# Mutating a minibinder against OHCU decarboxylase

The target was 2-oxo-4-hydroxy-4-carboxy-5-ureidoimidazoline (OHCU) decarboxylase from Gammaproteobacteria.

Target sequence: MEIDTFNGLGHAEAADVMQRCCTASRWVNRMVEGRPYPGIAEMLEKAREHWSGMVEPDWLEAFEGHPRIGDPESLKAKYRATRATASGEQSSVRQADEETLTALAEGNQAYVERFGFIFIIFASGKSAPEMLAHLRSRLGNNRRTELATAAGEQWKITRRRLEELFAFTRSHAA

Starting binder sequence: SEAEEIAEVLGLRLLRAFNDGDPEQLRELRREIRDFRRRFPDHPDIEGFREVLRQLESLFGMPFFDQ

Predicted structure:
């Protein structure tokens, strides 16, 4: 989306676009009210400024905008059926990938039980084993430390989402 | 069937994208799952694919594309 297109949207439409990046209502409203933005750099600077002014209720609202990072049991069941008919090294590779998914799903469940909110991580460029190591390490935090950590990860996600929406202008990308 | 063969490939590729942590694989899968839903709108795996895709979008910092 072009920045000038976003600047020209009605309030409700602009709020919908911002909500796709972060579901904290106060952050969304500040971003919409801060229009017009000259470009992506100024938008990202304001987005960071507004996020730094958020507090725990805003953070929790943002976290609830993500799906729970659960196991994809329907897909694992389908993979198990395919694996039963396959043989050799390809089957072993699929099994290792599924074991990491299972460990992450179990860890995510433990995380929600401990902290009362879902596990938030910006995992682009991290392998699943690296992500699992982060999850296991963060399970050891007290809740106050973990909230601040999760809010920092939410900012990385929000920044990436804004870049994905506004920094890439591919008119015919399929 | 062709739909079942495509669905199996998409499921394996979703798992691979997750394990590699590669946002480009996820962008490709978003397009292919959209195409799969268009071709086979009643397929029982569509909602499962969308749920996993939403989870990966969250992890990789991609905006929720398919609402």

All structures and binding outcomes here were predicted, and none was checked by experiment.

## Helices 1 and 3

The first mutant combined A7I in binder helix 1 with L59G in helix 3, and it ranked far worse than the starting design, which remained the template. A7 had only grazed target K78, whereas L59 had nestled against target I69, A123 and M131 and shared a backbone hydrogen bond with A123. The mutant could not be placed reliably on the target. Glycine removes the hydrophobic side chain and tends to loosen helices, making L59G the likelier cause, although the mutations were not separated.

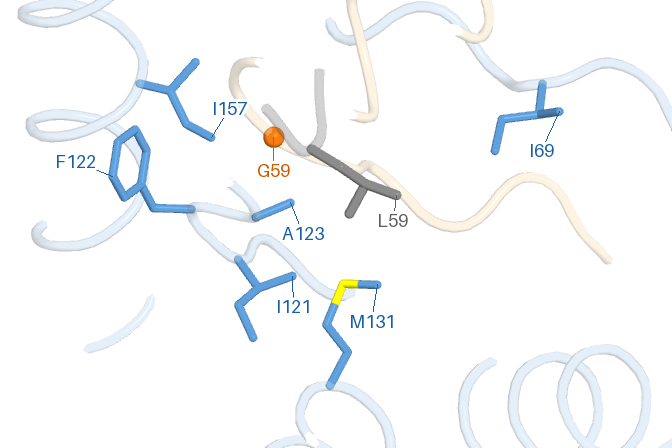
L59G beside target I69, A123 and M131, with the old side chain in gray, the new residue in orange and the target's residues in blue. Only one of the repeated predictions is pictured each time, with dashes for its possible hydrogen bonds; the text counts only contacts that most of the models share.

With E8D in helix 1 and R54G in helix 3, predicted binding was weaker. Both binder residues had been peripheral, E8 brushing target K78 and T82, and R54 brushing target P67. The mutant's placement was too uncertain to read new contacts. Aspartate and glycine both favor helices less than the residues they replaced, so the cost may have been to the binder's fold.

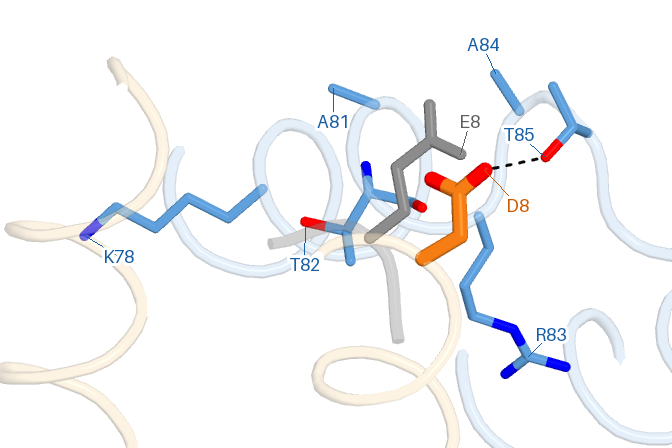
E8D with target K78, T82 and R83.

Pairing A7L with E8A also ranked worse than the template. This put a larger hydrophobic residue near target K78 and removed an acid from the same neighborhood. No dependable binding mode emerged, and the faint original contacts did little to explain the loss.

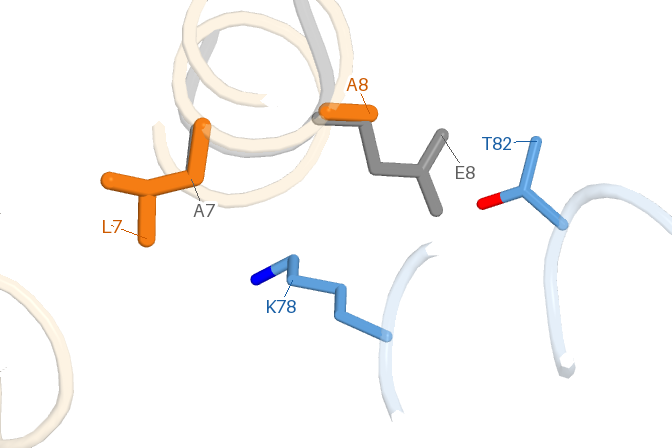
A7L and E8A, laid onto the template's pose, near target K78 and T82.

S58F, alone in helix 3, was predicted to be harmful. The binder's serine had hydrogen-bonded to target H66 while fitting against H66 and P67. With phenylalanine, the complex was no longer modelled with confidence. The ring cannot replace the hydroxyl's hydrogen bond and was probably too bulky for this spot.

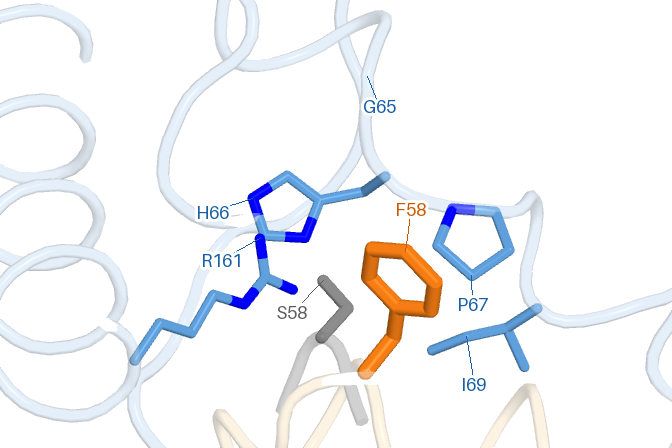
S58F among target G65, H66, P67 and I69.

## The C-terminal loop and the helical contacts

F64P, in the binder's C-terminal loop, made predicted binding far stronger. F64 had rested against target G65, P67 and R161. Proline instead lay against target R20, and its backbone formed a hydrogen bond with that residue. Because proline restricts the backbone, it may, together with binder P63, have held the loop in a shape suited to R20. This mutant became the template.

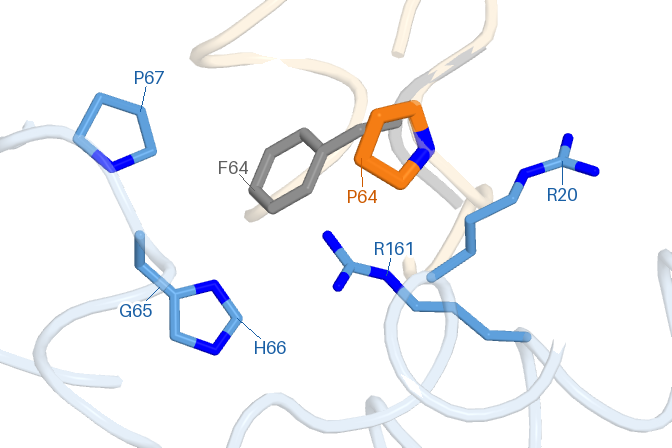
F64P with target R20, G65, P67 and R161.

L12D in helix 1 was predicted to be harmless, ranking about level with the new template. Binder L12 had touched target Y79 and R94 in the starting design but had no consistent partner after F64P. Aspartate formed salt bridges with target R83 and R94. Exposed ion pairs often gain little over their interactions with water, which may be why these brought no advantage. The template kept L12.

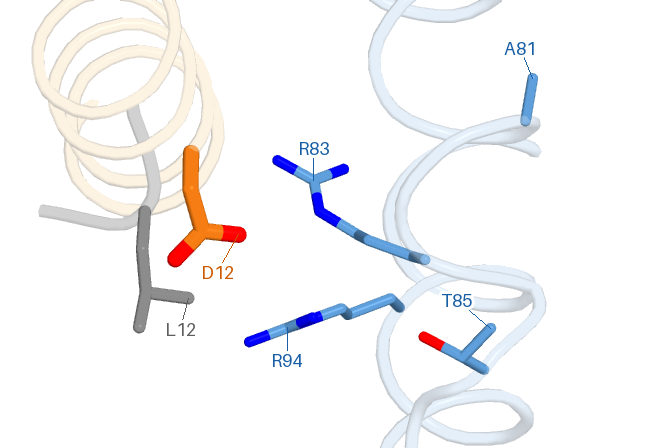
L12D near target R83, T85 and R94.

The L59H mutant was expected to be a far weaker binder. In the template, L59 still met target I69, A123 and M131, while with histidine no convincing arrangement was found. A rigid, polar ring probably suited this nonpolar patch poorly. As a single mutation, it showed that position 59 was sensitive in its own right, which supported the earlier reading of L59G.

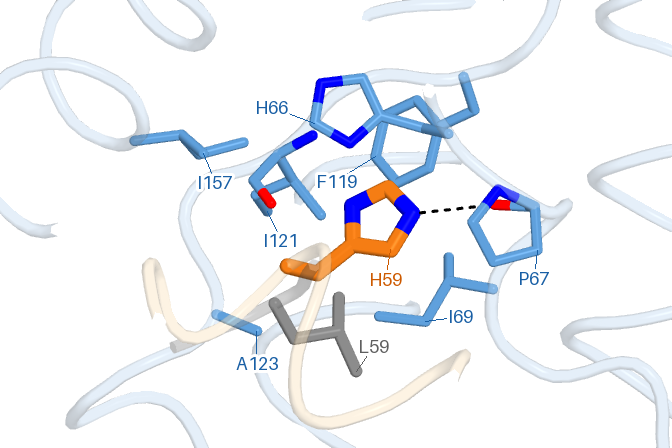
L59H among target I69, I121, A123 and I157.

N19V in helix 1 and F60D in helix 3 together ranked far worse. V19 preserved the backbone hydrogen bond to target A128 and touched target D97. D60 exchanged the phenyl ring's packing against target A123 and S124 for a hydrogen bond to S124 and a salt bridge to target R160. Binder P63 also lost touch with target R20. The new polar contacts may not have repaid the lost packing, though valine could have shared the blame.

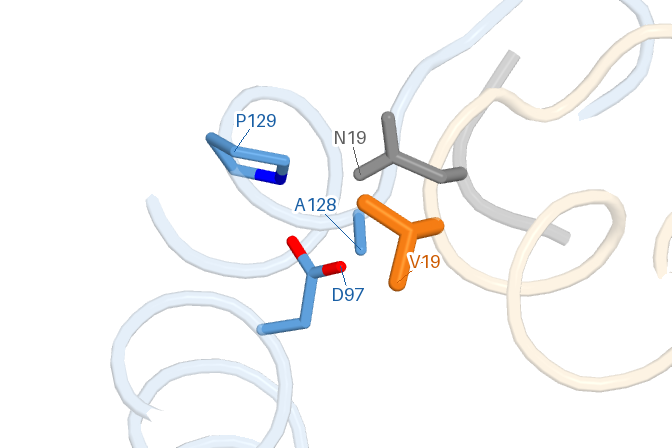
N19V beside target D97, A128 and P129.

Predicted binding was also far weaker with R31E in helix 2 and F60Y. Binder position 31 had no lasting contact with the target in either form. Y60 stayed against target A123 but no longer met S124, while binder Q55 gained contact with target I69. The added hydroxyl may have been hard to accommodate, but the charge reversal at 31 could also have acted indirectly.

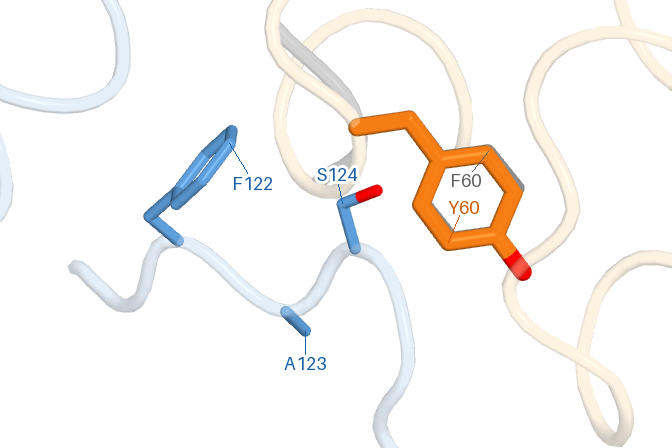
F60Y with target F122, A123 and S124.

M62L, in the C-terminal loop, ranked worse. Leucine retained the backbone hydrogen bond to target R161 and added contact with target E164, but binder P63 came away from target R20. A local gain may therefore have been outweighed by a shift in how the loop sat.

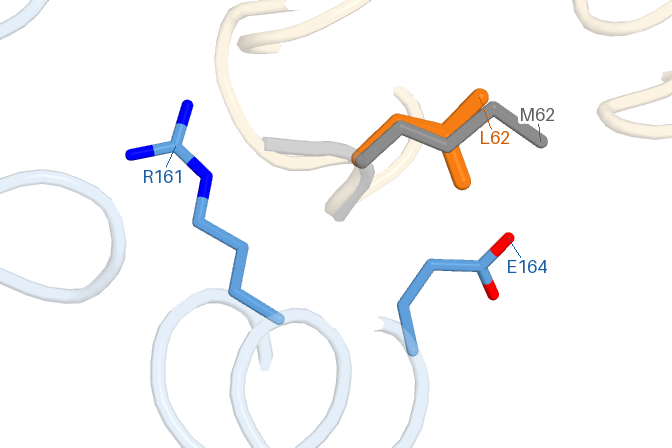
M62L next to target R161 and E164.

At the adjacent position, P63A was predicted to be harmful. The binder's proline had fitted among target R20, R161, E164 and L165, whereas alanine reached only L165. The close approach between like charges on binder R27 and target R160 disappeared as well, without rescuing the mutant. Proline probably supplied both packing surface and loop stiffness.

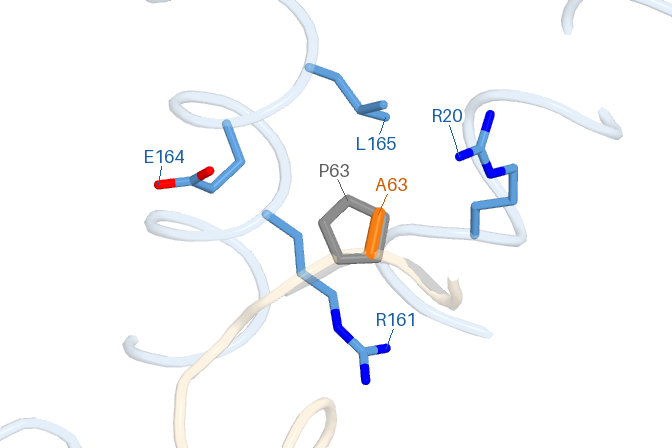
P63A among target R20, R161, E164 and L165.

## Helix 1 and the region around the end of helix 3

L15W in helix 1 ranked far worse than the template, which still carried only F64P. Binder L15 had made just glancing contact with target L101, and the tryptophan mutant had no trustworthy placement. Light contact does not guarantee spare room, and the large indole may have crowded the target or the binder's own helices.

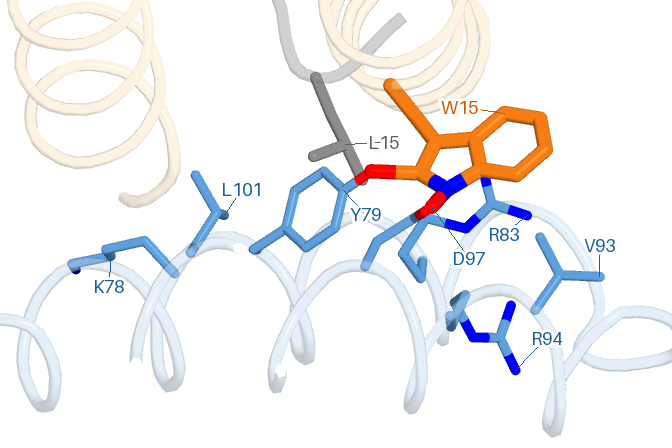
L15W with target Y79, R94, D97 and L101.

L12F gave weaker predicted binding. The ring reached target Y79 and R94, where the template's leucine had lacked a regular partner, so the contacts did not explain the decline. As with L12D, adding contacts at this position failed to improve the ranking.

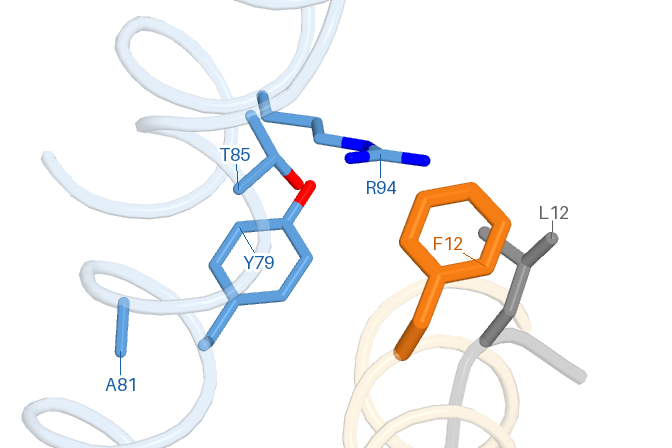
L12F near target Y79, T85 and R94.

The mutant carrying N19R and M62F was expected to be a stronger binder. R19 kept the backbone hydrogen bond to target A128, and its long, positive side chain lay against target D97 and formed a salt bridge with it. F62 kept the backbone hydrogen bond to target R161 and leaned on target E164, without the loss of P63's contact with target R20 seen for M62L. Binder L12 and Q55 also gained contact with target T82 and I69, respectively. Either the charge pairing or the loop packing could have helped, and both mutations entered the template.

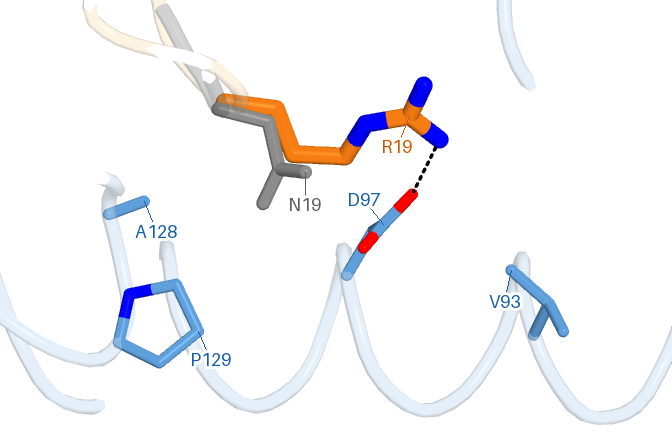
N19R beside target V93, D97 and A128.

Against this template, E8S with F60R was predicted to be very harmful. Binder E8 had only skimmed target K78 and T82, while F60 had lain against target A123 and S124. The mutant's position on the target was left unresolved. Arginine put a charge where a nonpolar ring had been, making it the more plausible cause and echoing the aspartate and tyrosine mutants, though position 60 was never changed alone.

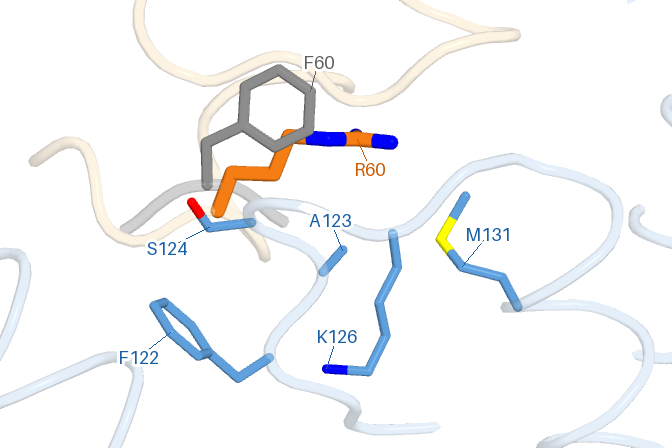
F60R with target A123, S124, K126 and M131.

## Helix 2, the loop and the helices facing the target

Q25A and R31H, both in binder helix 2, ranked better and were carried forward into the template. Neither position engaged the target consistently before or after, and binder L12 lost its contact with target T82, so the contacts offered no explanation. Alanine's preference for helices might have steadied the fold, but neither mutation could be credited separately.

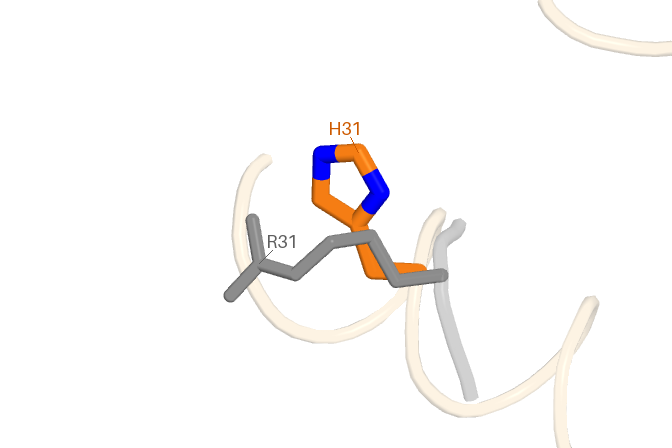
R31H, with no target residue close enough to be drawn.

Predicted binding became far weaker with D45Q in helix 3 and G61E in the following loop. Binder D45 had no persistent partner in this template, whereas G61 shared a backbone hydrogen bond with target R161. No reliable complex was obtained for the mutant. Glycine permits turns and close approaches that other residues resist, so glutamate may have disrupted the exit from helix 3, although an effect of D45Q was not excluded.

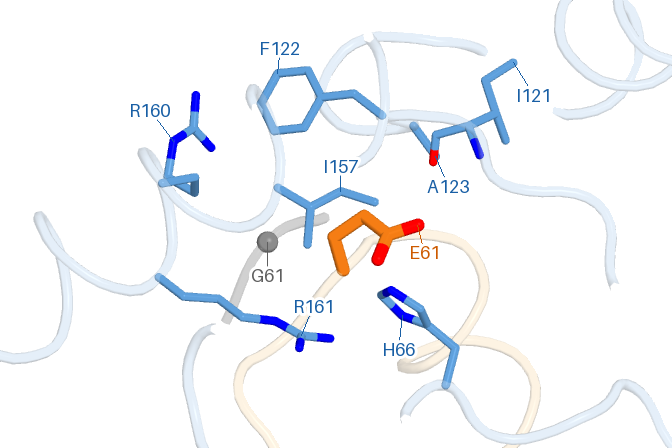
G61E among target I157, R160 and R161.

A7I combined with R19Q, both in helix 1, ranked far worse. Binder position 7 stayed disengaged from the target. Q19 kept the backbone hydrogen bond to target A128 and still touched target D97, but a hydrogen bond replaced the salt bridge. Elsewhere, binder S58 lost its packing against target H66, and binder F60 gained a backbone hydrogen bond to target R160. Losing the charge pair may have mattered, but A7I remained a suspect, since every mutant that enlarged A7 had ranked lower.

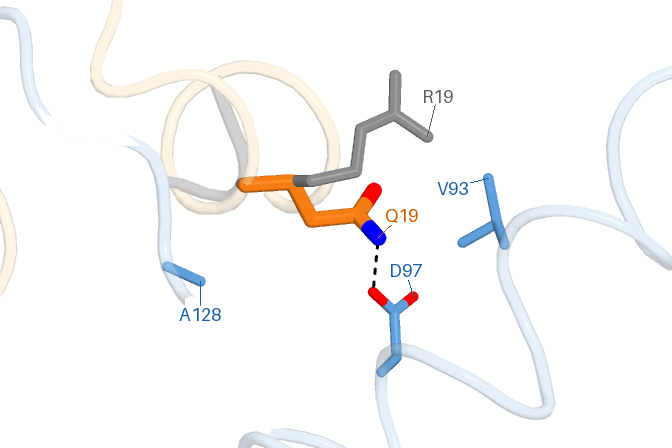
R19Q beside target V93, D97 and A128.

## The whole interface

The best design carried N19R, Q25A, R31H, M62F and F64P. It ranked far better than the starting design, and its interface was predicted with confidence.

Final binder sequence: SEAEEIAEVLGLRLLRAFRDGDPEALRELRHEIRDFRRRFPDHPDIEGFREVLRQLESLFGFPPFDQ

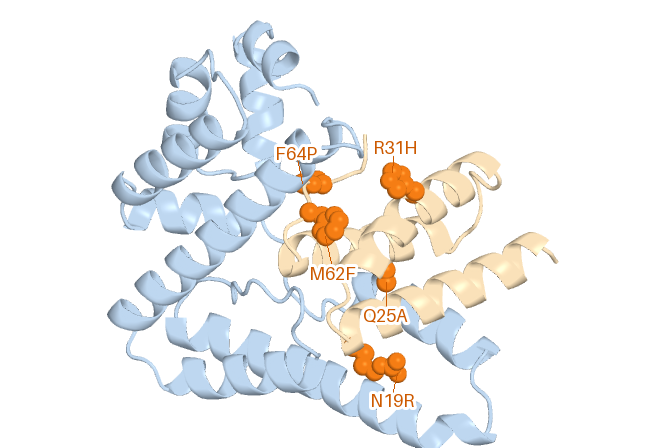
The final complex, with the target in pale blue, the binder in pale orange and the side chains that differ from the start as orange spheres.

The predictions favored a hydrophobic center, with binder L59 against target I69, A123 and M131, and binder F60 against target A123 and S124. Binder F18, never mutated, extended this surface to target L101, L104, A128 and M131. Beside it, position 58 favored a small hydrogen-bonding serine facing target H66.

In the C-terminal loop, they favored glycine at 61 and prolines at 63 and 64. The backbone of binder residues 61 and 62 hydrogen-bonded to target R161, P63 fitted among target R20, R161, E164 and L165, and P64 engaged R20. F64P was the only mutation shown to improve predicted binding by itself. A positive arginine at 19, facing target D97, and an aromatic ring at 62, against target E164, were favored as a pair, as were binder A25 and H31 away from the interface.

The predictions argued against aromatic bulk at binder positions 12, 15 and 58, histidine at 59, leucine at 62 and alanine at 63. With less certainty, because the mutations came in pairs, they also disfavored glycine at 59, polar or charged replacements for F60, glutamate at 61 and larger residues at 7. Extra contacts alone were a poor guide, as several mutants gained them and ranked no better, or worse.